The starting design is a 115-residue nanobody directed at an RND transporter from Bordetella. All structures here are models, and computation alone decides whether a replacement strengthens, weakens or maintains binding.

Target sequence, possibly a single domain: MGFSRKLGSTFAMTTAMAVVSLATPMAFAQQASASGEVRRIDPAAGTVTIKHDAIAALDLPAMTLVYQAEPKLLADIKAGDKVSFTATRKDGRYIVTAISK

Starting nanobody: EVQLVESGGGLVQTGDSLRLSCAASGSIDDLIFMAWFRQAPGKQRELVARVESDGSTKYADFAKVRFTISRDTAKQTVYLQMSSLRPEDTAVYYCAVYTQLRAYWGQGTQVTVSS

Here is the predicted structure of the unmutated complex.
């Protein structure tokens, strides 16, 4: 019953400079401002449907899209309104963060 | 949940053709369009072509002559036929599916066109 240890090559050291980096996070959501026409609003669901031209910063061509929005933002917005808005993208969903007539 | 898998990228020479494929798994509800985007190093991602839910197509100006988008609805697959490739077509090509509620993106497939 013989068991010998074999030493592997260890020349692949110094690859792991896993030093916790300084606290300089660049964590901010991509957002963009645009104009559009409100096509539908659902305050109970917190959604607003907007027809808009391309918004390149959000990878949006000209289209009509359902945006999520806090109901407070939609309080005096109606279908047919022309609006200016700010939107962001999170997890593939599009969120209006500011909207005004 | 929709997942997208692109294939067909690779290294080719100027003047060659390539066909990209993107297969979608899962149910797609309220489809607006399926599309190809591309991103060259150091540039913003840009639309190449899209096929609408009604089957109509739209192209970026640079793609109108040399690229063709098509869809096989039964397979939930979108294709991009690229012809007369040029070095400036070098990019990561992304498949995207836009529905009324959200966008889905593939991981991308690299296309490299050598001069």
């Amino acid at each position: 019953m013989g068991f010998s240890r074999k030493l592997g090559s260890t020349f692949a050291m110094t690859t792991a400079m896993a030093v916790v980096s300084l606290a300089t996070p660049m964590a901010f959501a991509q957002q963009a401002s645009a104009s559009g026409e409100v096509r539908r609003i659902d305050p109970a669901a917190g959604t607003v449907t907007i027809k808009h031209d391309a918004i390149a910063a959000l990878d949006l061509p000209a289209m009509t899209l359902v945006y999520q929005a806090e109901p407070k933002l939609l309080a005096d917005i109606k279908a047919g309104d022309k609006v200016s808005f700010t939107a962001t993208r999170k997890d593939g969903r599009y969120i209006v963060t500011a909207i005004s007539k | 949940e929709v997942q997208l898998v692109e294939s067909g990228g690779g290294l080719v020479q100027t003047g060659d053709s390539l066909r990209l494929s993107c297969a979608a798994s899962g149910s797609i509800d309220d489809l607006i369009f399926m599309a190809w985007f591309r991103q060259a190093p150091g540039k913003q991602r840009e639309l190449v072509a899209r096929v609408e839910s009604d089957g109509s197509t739209k192209y970026a100006d640079f793609a109108k002559v040399r690229f063709t988008i098509s869809r096989d609805t039964a397979k939930q697959t979108v294709y991009l036929q690229m012809s007369s490739l040029r070095p400036e077509d070098t990019a990561v090509y992304y498949c995207a599916v836009y529905t009324q509620l959200r966008a889905y993106w593939g991981q991308g497939t690299q296309v490299t066109v050598s001069s």

Numbering is sequential along each chain, not by an antibody scheme. The nanobody sits against two stretches of the target, Asp59 to Val66 and Asp91 to Tyr94. In CDR1, Ile32 touches the target's Met63, and Phe33 covers Pro61 and Met63. Arg50 in CDR2 lies against Pro61 and hydrogen-bonds to the Ala62 backbone, while framework residues Phe37 and Trp105 rest on Asp59.

In CDR3, Tyr98 hydrogen-bonds to the target's Asp59 backbone and contacts Leu60, Met63 and Tyr94. Gln100 and Ala103 pair their backbones with Val66 and Gly92, respectively. Leu101 leans on Val66, and Arg102 reaches the Asp91 backbone while lying beside Arg93.

## Candidate 1

Changing arginine 102 to asparagine in CDR3 is predicted to impair binding severely. Arginine hydrogen-bonds to the target's Asp91 backbone and lies along Arg93, despite their shared positive charge. Asparagine may be too short to do either, though the variant cannot be placed reliably.

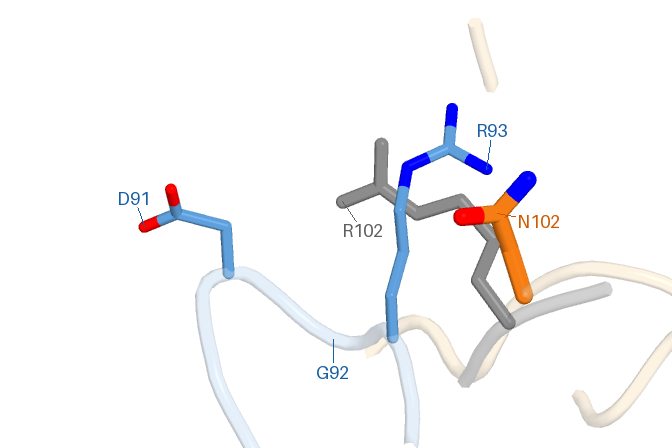
Arginine 102 to asparagine, overlaid on the earlier pose near Asp91, Gly92 and Arg93, with the old side chain gray, the new one orange and target residues blue. These views use one predicted model apiece and draw its polar contacts as dashes; some don't hold up in repeat predictions, and the text doesn't count them.

## Candidate 2

With threonine 99 to aspartate in CDR3, the nanobody is expected to be a weaker binder. Threonine only grazes the target's Leu65, so there is little contact to lose. A charge near that hydrophobic residue may be unwelcome, but no dependable pose emerges to support this.

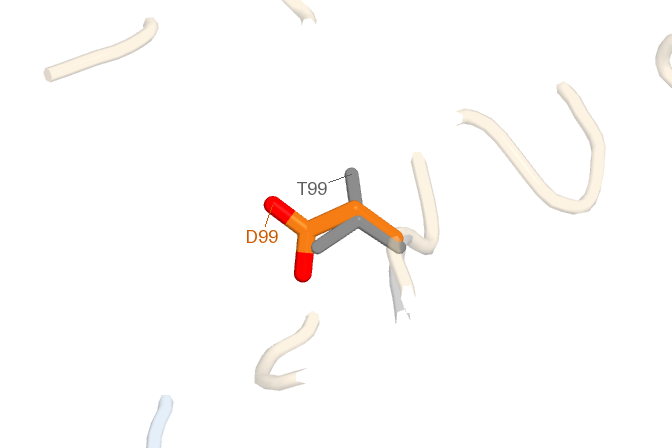
Threonine 99 to aspartate, with no target residue near enough to draw.

## Candidate 3

Together, phenylalanine 33 to proline and alanine 103 to phenylalanine are predicted to be damaging. Proline removes the ring covering the target's Pro61 and Met63, while phenylalanine adds bulk where the nanobody's backbone meets Gly92. The pose is uncertain, and either replacement could be responsible.

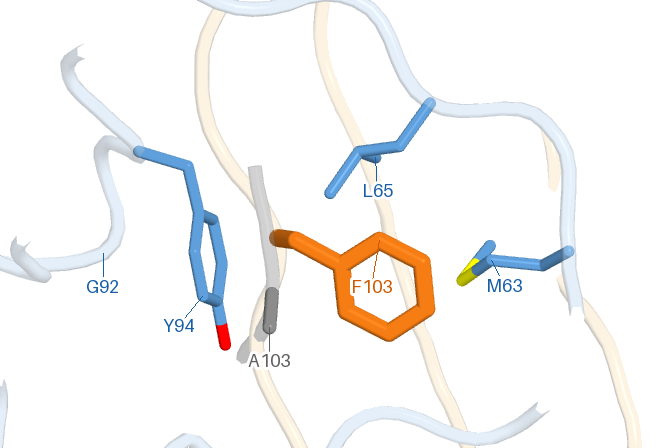
Alanine 103 to phenylalanine, with target Met63, Leu65, Gly92 and Tyr94.

## Candidate 4

The pair phenylalanine 33 to leucine and glutamine 100 to alanine is predicted to improve binding. Leucine keeps the contact with the target's Pro61 but gives up Met63, and alanine preserves the backbone hydrogen bond to Val66. The nanobody's Tyr98 now reaches Pro61 too. Smaller side chains may let the surfaces settle together, although neither replacement can be credited separately. Both are carried forward in the new running best.

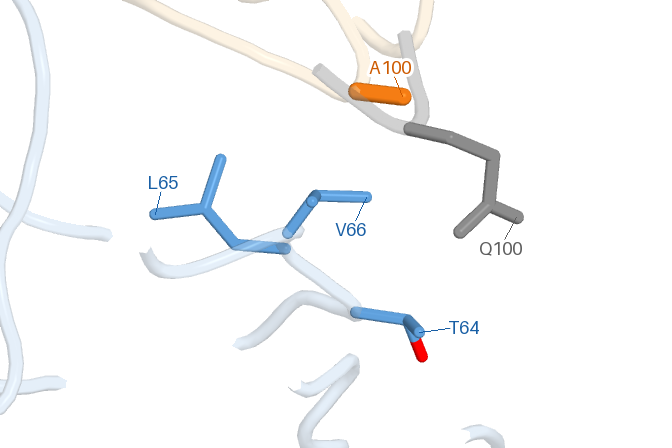
Glutamine 100 to alanine, beside target Thr64, Leu65 and Val66.

## Candidate 5

Replacing tyrosine 98 with glutamate is expected to give a much weaker binder. The tyrosine lies against the target's Leu60, Pro61 and Met63 and hydrogen-bonds to the Asp59 backbone. Glutamate yields no trustworthy pose, plausibly because it puts a negative charge on a hydrophobic patch next to an aspartate.

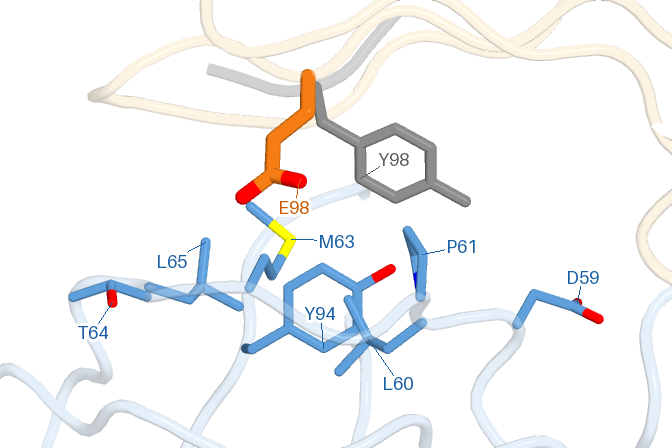
Tyrosine 98 to glutamate, overlaid on the earlier pose near target Asp59, Leu60, Pro61 and Met63.

## Candidate 6

Leucine 33 to methionine in CDR1 is predicted to impair binding. Methionine still touches the target's Pro61, but the nanobody's Arg50 loses its hydrogen bond to the Ala62 backbone. The longer side chain may disturb that bond while offering no polar group to take it over.

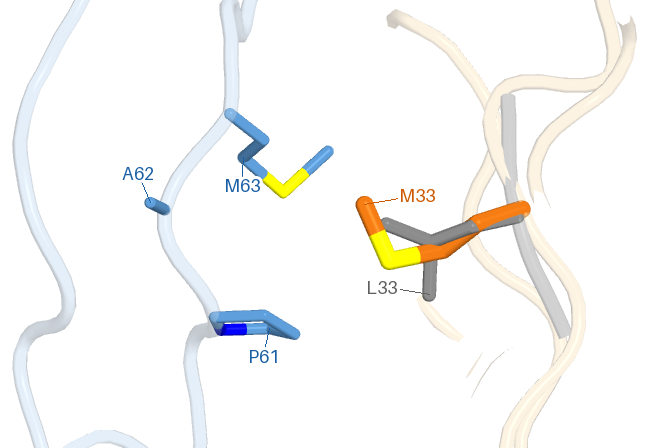
Leucine 33 to methionine, with target Pro61, Ala62 and Met63.

## Candidate 7

Combining tyrosine 98 to leucine with alanine 103 to threonine is predicted to be highly damaging. Leucine is hydrophobic but lacks tyrosine's broad ring and cannot supply a side-chain hydrogen bond to the target's Asp59. Threonine adds a branch beside the backbone pairing with Gly92. The complex is too uncertain to interpret, and the two effects cannot be separated.

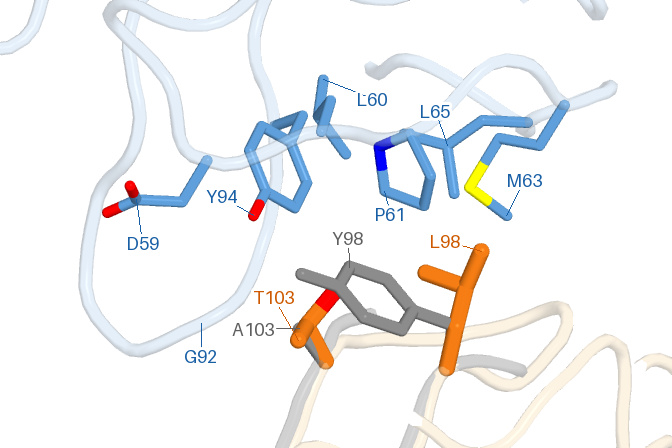
Tyrosine 98 to leucine and alanine 103 to threonine, overlaid on the earlier pose near target Asp59, Met63, Gly92 and Tyr94.

## Candidate 8

A far weaker binder is expected from arginine 50 to tyrosine together with tyrosine 98 to aspartate. Both original residues contact the target's Pro61, and they hydrogen-bond to the backbone at Ala62 and Asp59, respectively. No reliable pose is found. Aspartate may share glutamate's difficulty at position 98, leaving the effect at position 50 unknown.

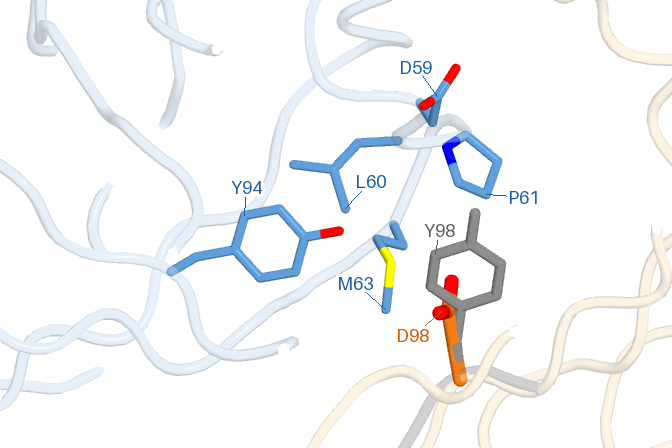
Tyrosine 98 to aspartate, overlaid on the earlier pose near target Asp59, Leu60, Pro61 and Met63.

## Candidate 9

Arginine 102 to glutamine is predicted to impair binding greatly. Glutamine stays against the target's Gly92 and Arg93, removes the like-charge pairing and even hydrogen-bonds to Arg93. However, the bond to the Asp91 backbone disappears. Taken with the asparagine result, this suggests that arginine's reach to Asp91 outweighs any repulsion from Arg93.

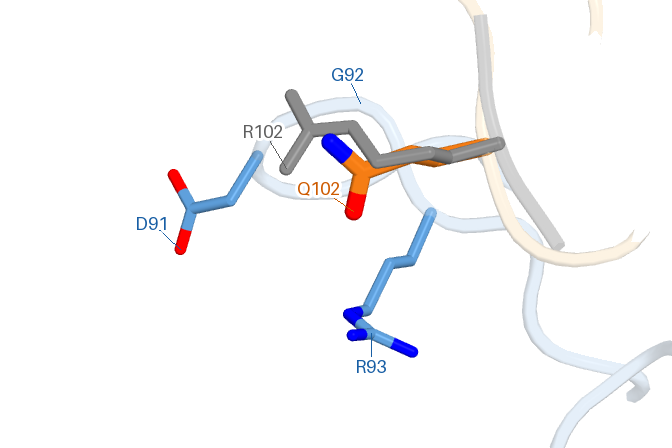
Arginine 102 to glutamine, beside target Asp91, Gly92 and Arg93.

## Candidate 10

Changing alanine 100 to isoleucine is expected to produce a weaker binder. The backbone hydrogen bond to the target's Val66 survives, and isoleucine adds side-chain contact with that residue. These contacts do not explain the decline, though a bulky, branched residue may strain the loop.

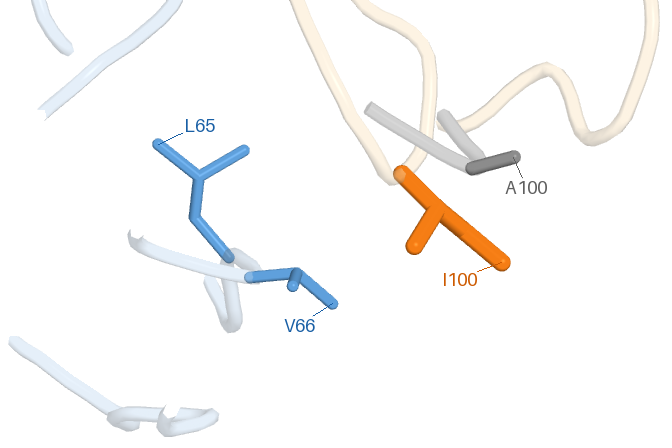
Alanine 100 to isoleucine, beside target Leu65 and Val66.

## Candidate 11

For tyrosine 98 to glycine, the prediction is a severe impairment of binding. Glycine leaves no side chain to cover the target's Leu60, Pro61 and Met63 or to reach Asp59, and the nanobody's position becomes uncertain. Since no charge is added here, losing the tyrosine itself probably contributes to every setback at this position.

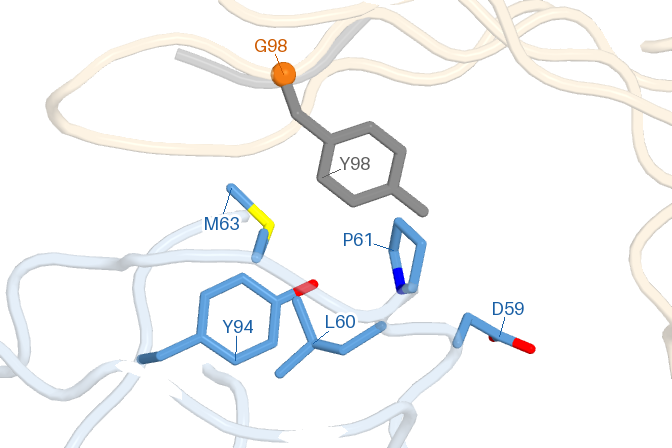
Tyrosine 98 to glycine, overlaid on the earlier pose near target Asp59, Leu60, Pro61 and Met63.

## Candidate 12

Leucine 33 to lysine is predicted to be tolerated, with binding about unchanged. Lysine keeps the contact with the target's Pro61 and adds a hydrogen bond to the Ala62 backbone. The pose shifts, and the nanobody loses both the Arg50 bond to Ala62 and the Ile32 contact with Met63. Unlike methionine, lysine may compensate by taking over the Ala62 bond. The running best retains leucine.

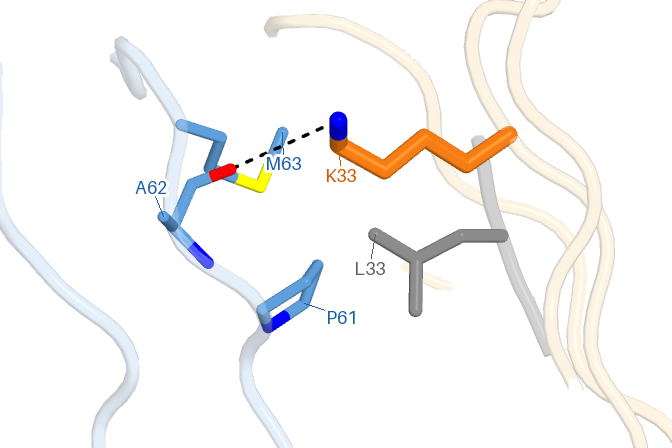
Leucine 33 to lysine, with target Pro61, Ala62 and Met63.

## Candidate 13

With leucine 101 to phenylalanine in CDR3, the nanobody is expected to be a stronger binder. Both side chains rest on the target's Val66, so no new partner accounts for the gain. The broader ring may simply cover this hydrophobic strand residue better. Phe101 joins the running best.

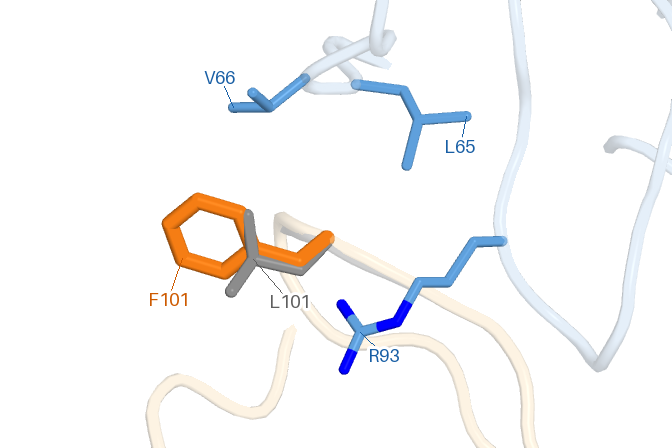
Leucine 101 to phenylalanine, with target Leu65, Val66 and Arg93.

## Candidate 14

Alanine 103 to proline is predicted to be very damaging. Proline touches the target's Tyr94, but the backbone hydrogen bond to Gly92 is lost, probably because proline has no amide hydrogen to donate. The disruption spreads, as the nanobody's Arg102 loses its bond to Asp91 and Phe37 leaves Asp59.

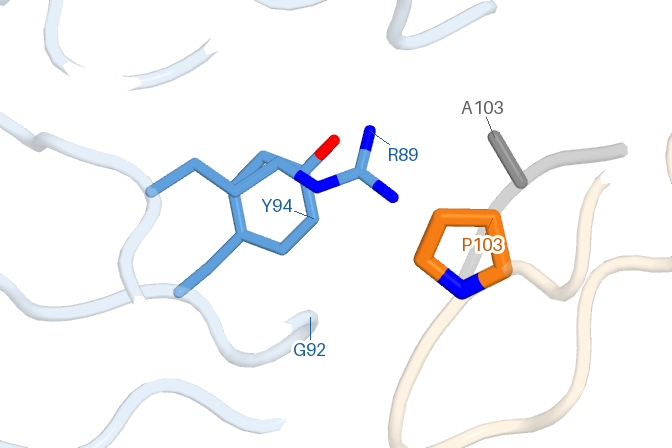
Alanine 103 to proline, with target Arg89, Gly92 and Tyr94.

## Candidate 15

Replacing alanine 103 with serine is predicted to be advantageous. Serine keeps the backbone pairing with the target's Gly92, and it also touches and hydrogen-bonds to Tyr94. A small hydroxyl group appears to add a polar contact without crowding the backbone. Ser103 is carried into the running best.

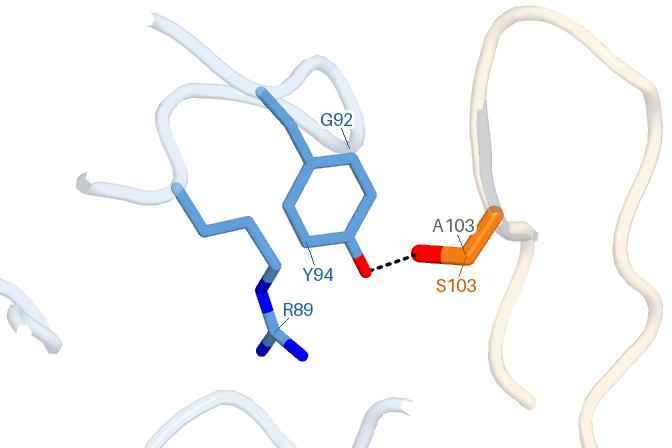
Alanine 103 to serine, with target Arg89, Gly92 and Tyr94.

## Candidate 16

Serine 103 to glycine is expected to make a much weaker binder. Glycine retains the bond to the target's Gly92 and gains a backbone hydrogen bond to Arg89, but loses both interactions with Tyr94. The pose shifts, separating the nanobody's Phe37 from Asp59 and Arg50 from Pro61. Alanine held the pose without those Tyr94 interactions, so glycine's flexibility may be part of the cost.

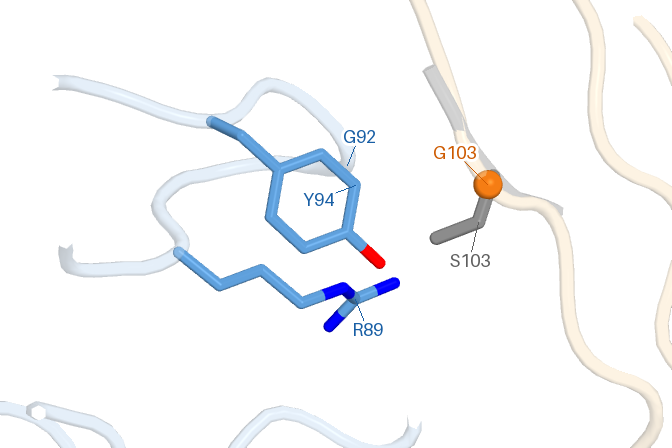
Serine 103 to glycine, with target Arg89, Gly92 and Tyr94.

## What the target favors

Candidate 15 is the best design overall, with a confidently modelled interface and much better predicted binding than the start. It carries phenylalanine 33 to leucine, glutamine 100 to alanine, leucine 101 to phenylalanine and alanine 103 to serine.

Final nanobody: EVQLVESGGGLVQTGDSLRLSCAASGSIDDLILMAWFRQAPGKQRELVARVESDGSTKYADFAKVRFTISRDTAKQTVYLQMSSLRPEDTAVYYCAVYTAFRSYWGQGTQVTVSS

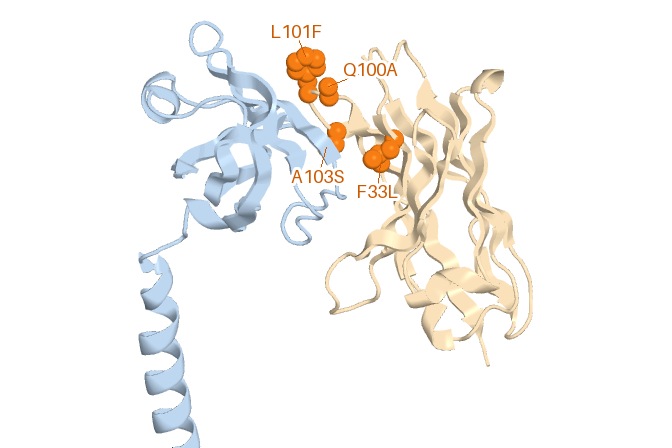
The final complex, with the target pale blue, the nanobody pale orange and side chains that differ from the start as orange spheres.

The predictions favor a binder that covers the target's hydrophobic Leu60, Pro61, Met63 and Val66 while hydrogen-bonding to the surrounding backbone. CDR3 carries much of this. It does best with tyrosine at 98 to span the patch and reach Asp59, phenylalanine at 101 against Val66, and arginine at 102 to reach Asp91. Small residues suit the backbone pairings: alanine at 100 opposite Val66, and serine at 103 opposite Gly92, where it also engages Tyr94.

Outside CDR3, leucine or lysine serves at 33 against the target's Pro61, and the favored designs keep a hydrogen bond to Ala62, from Arg50 or Lys33. In the final model, the nanobody's Phe37, Trp105 and Arg45 surround the target's Asp59, with Arg45 forming a salt bridge, though none was varied.

The predictions argue against acidic residues at 98 or 99, glycine at 98, methionine at 33, isoleucine at 100, and proline or glycine at 103. They also disfavor trading Arg102 for a shorter neutral side chain, even though it sits beside a positive charge on the target.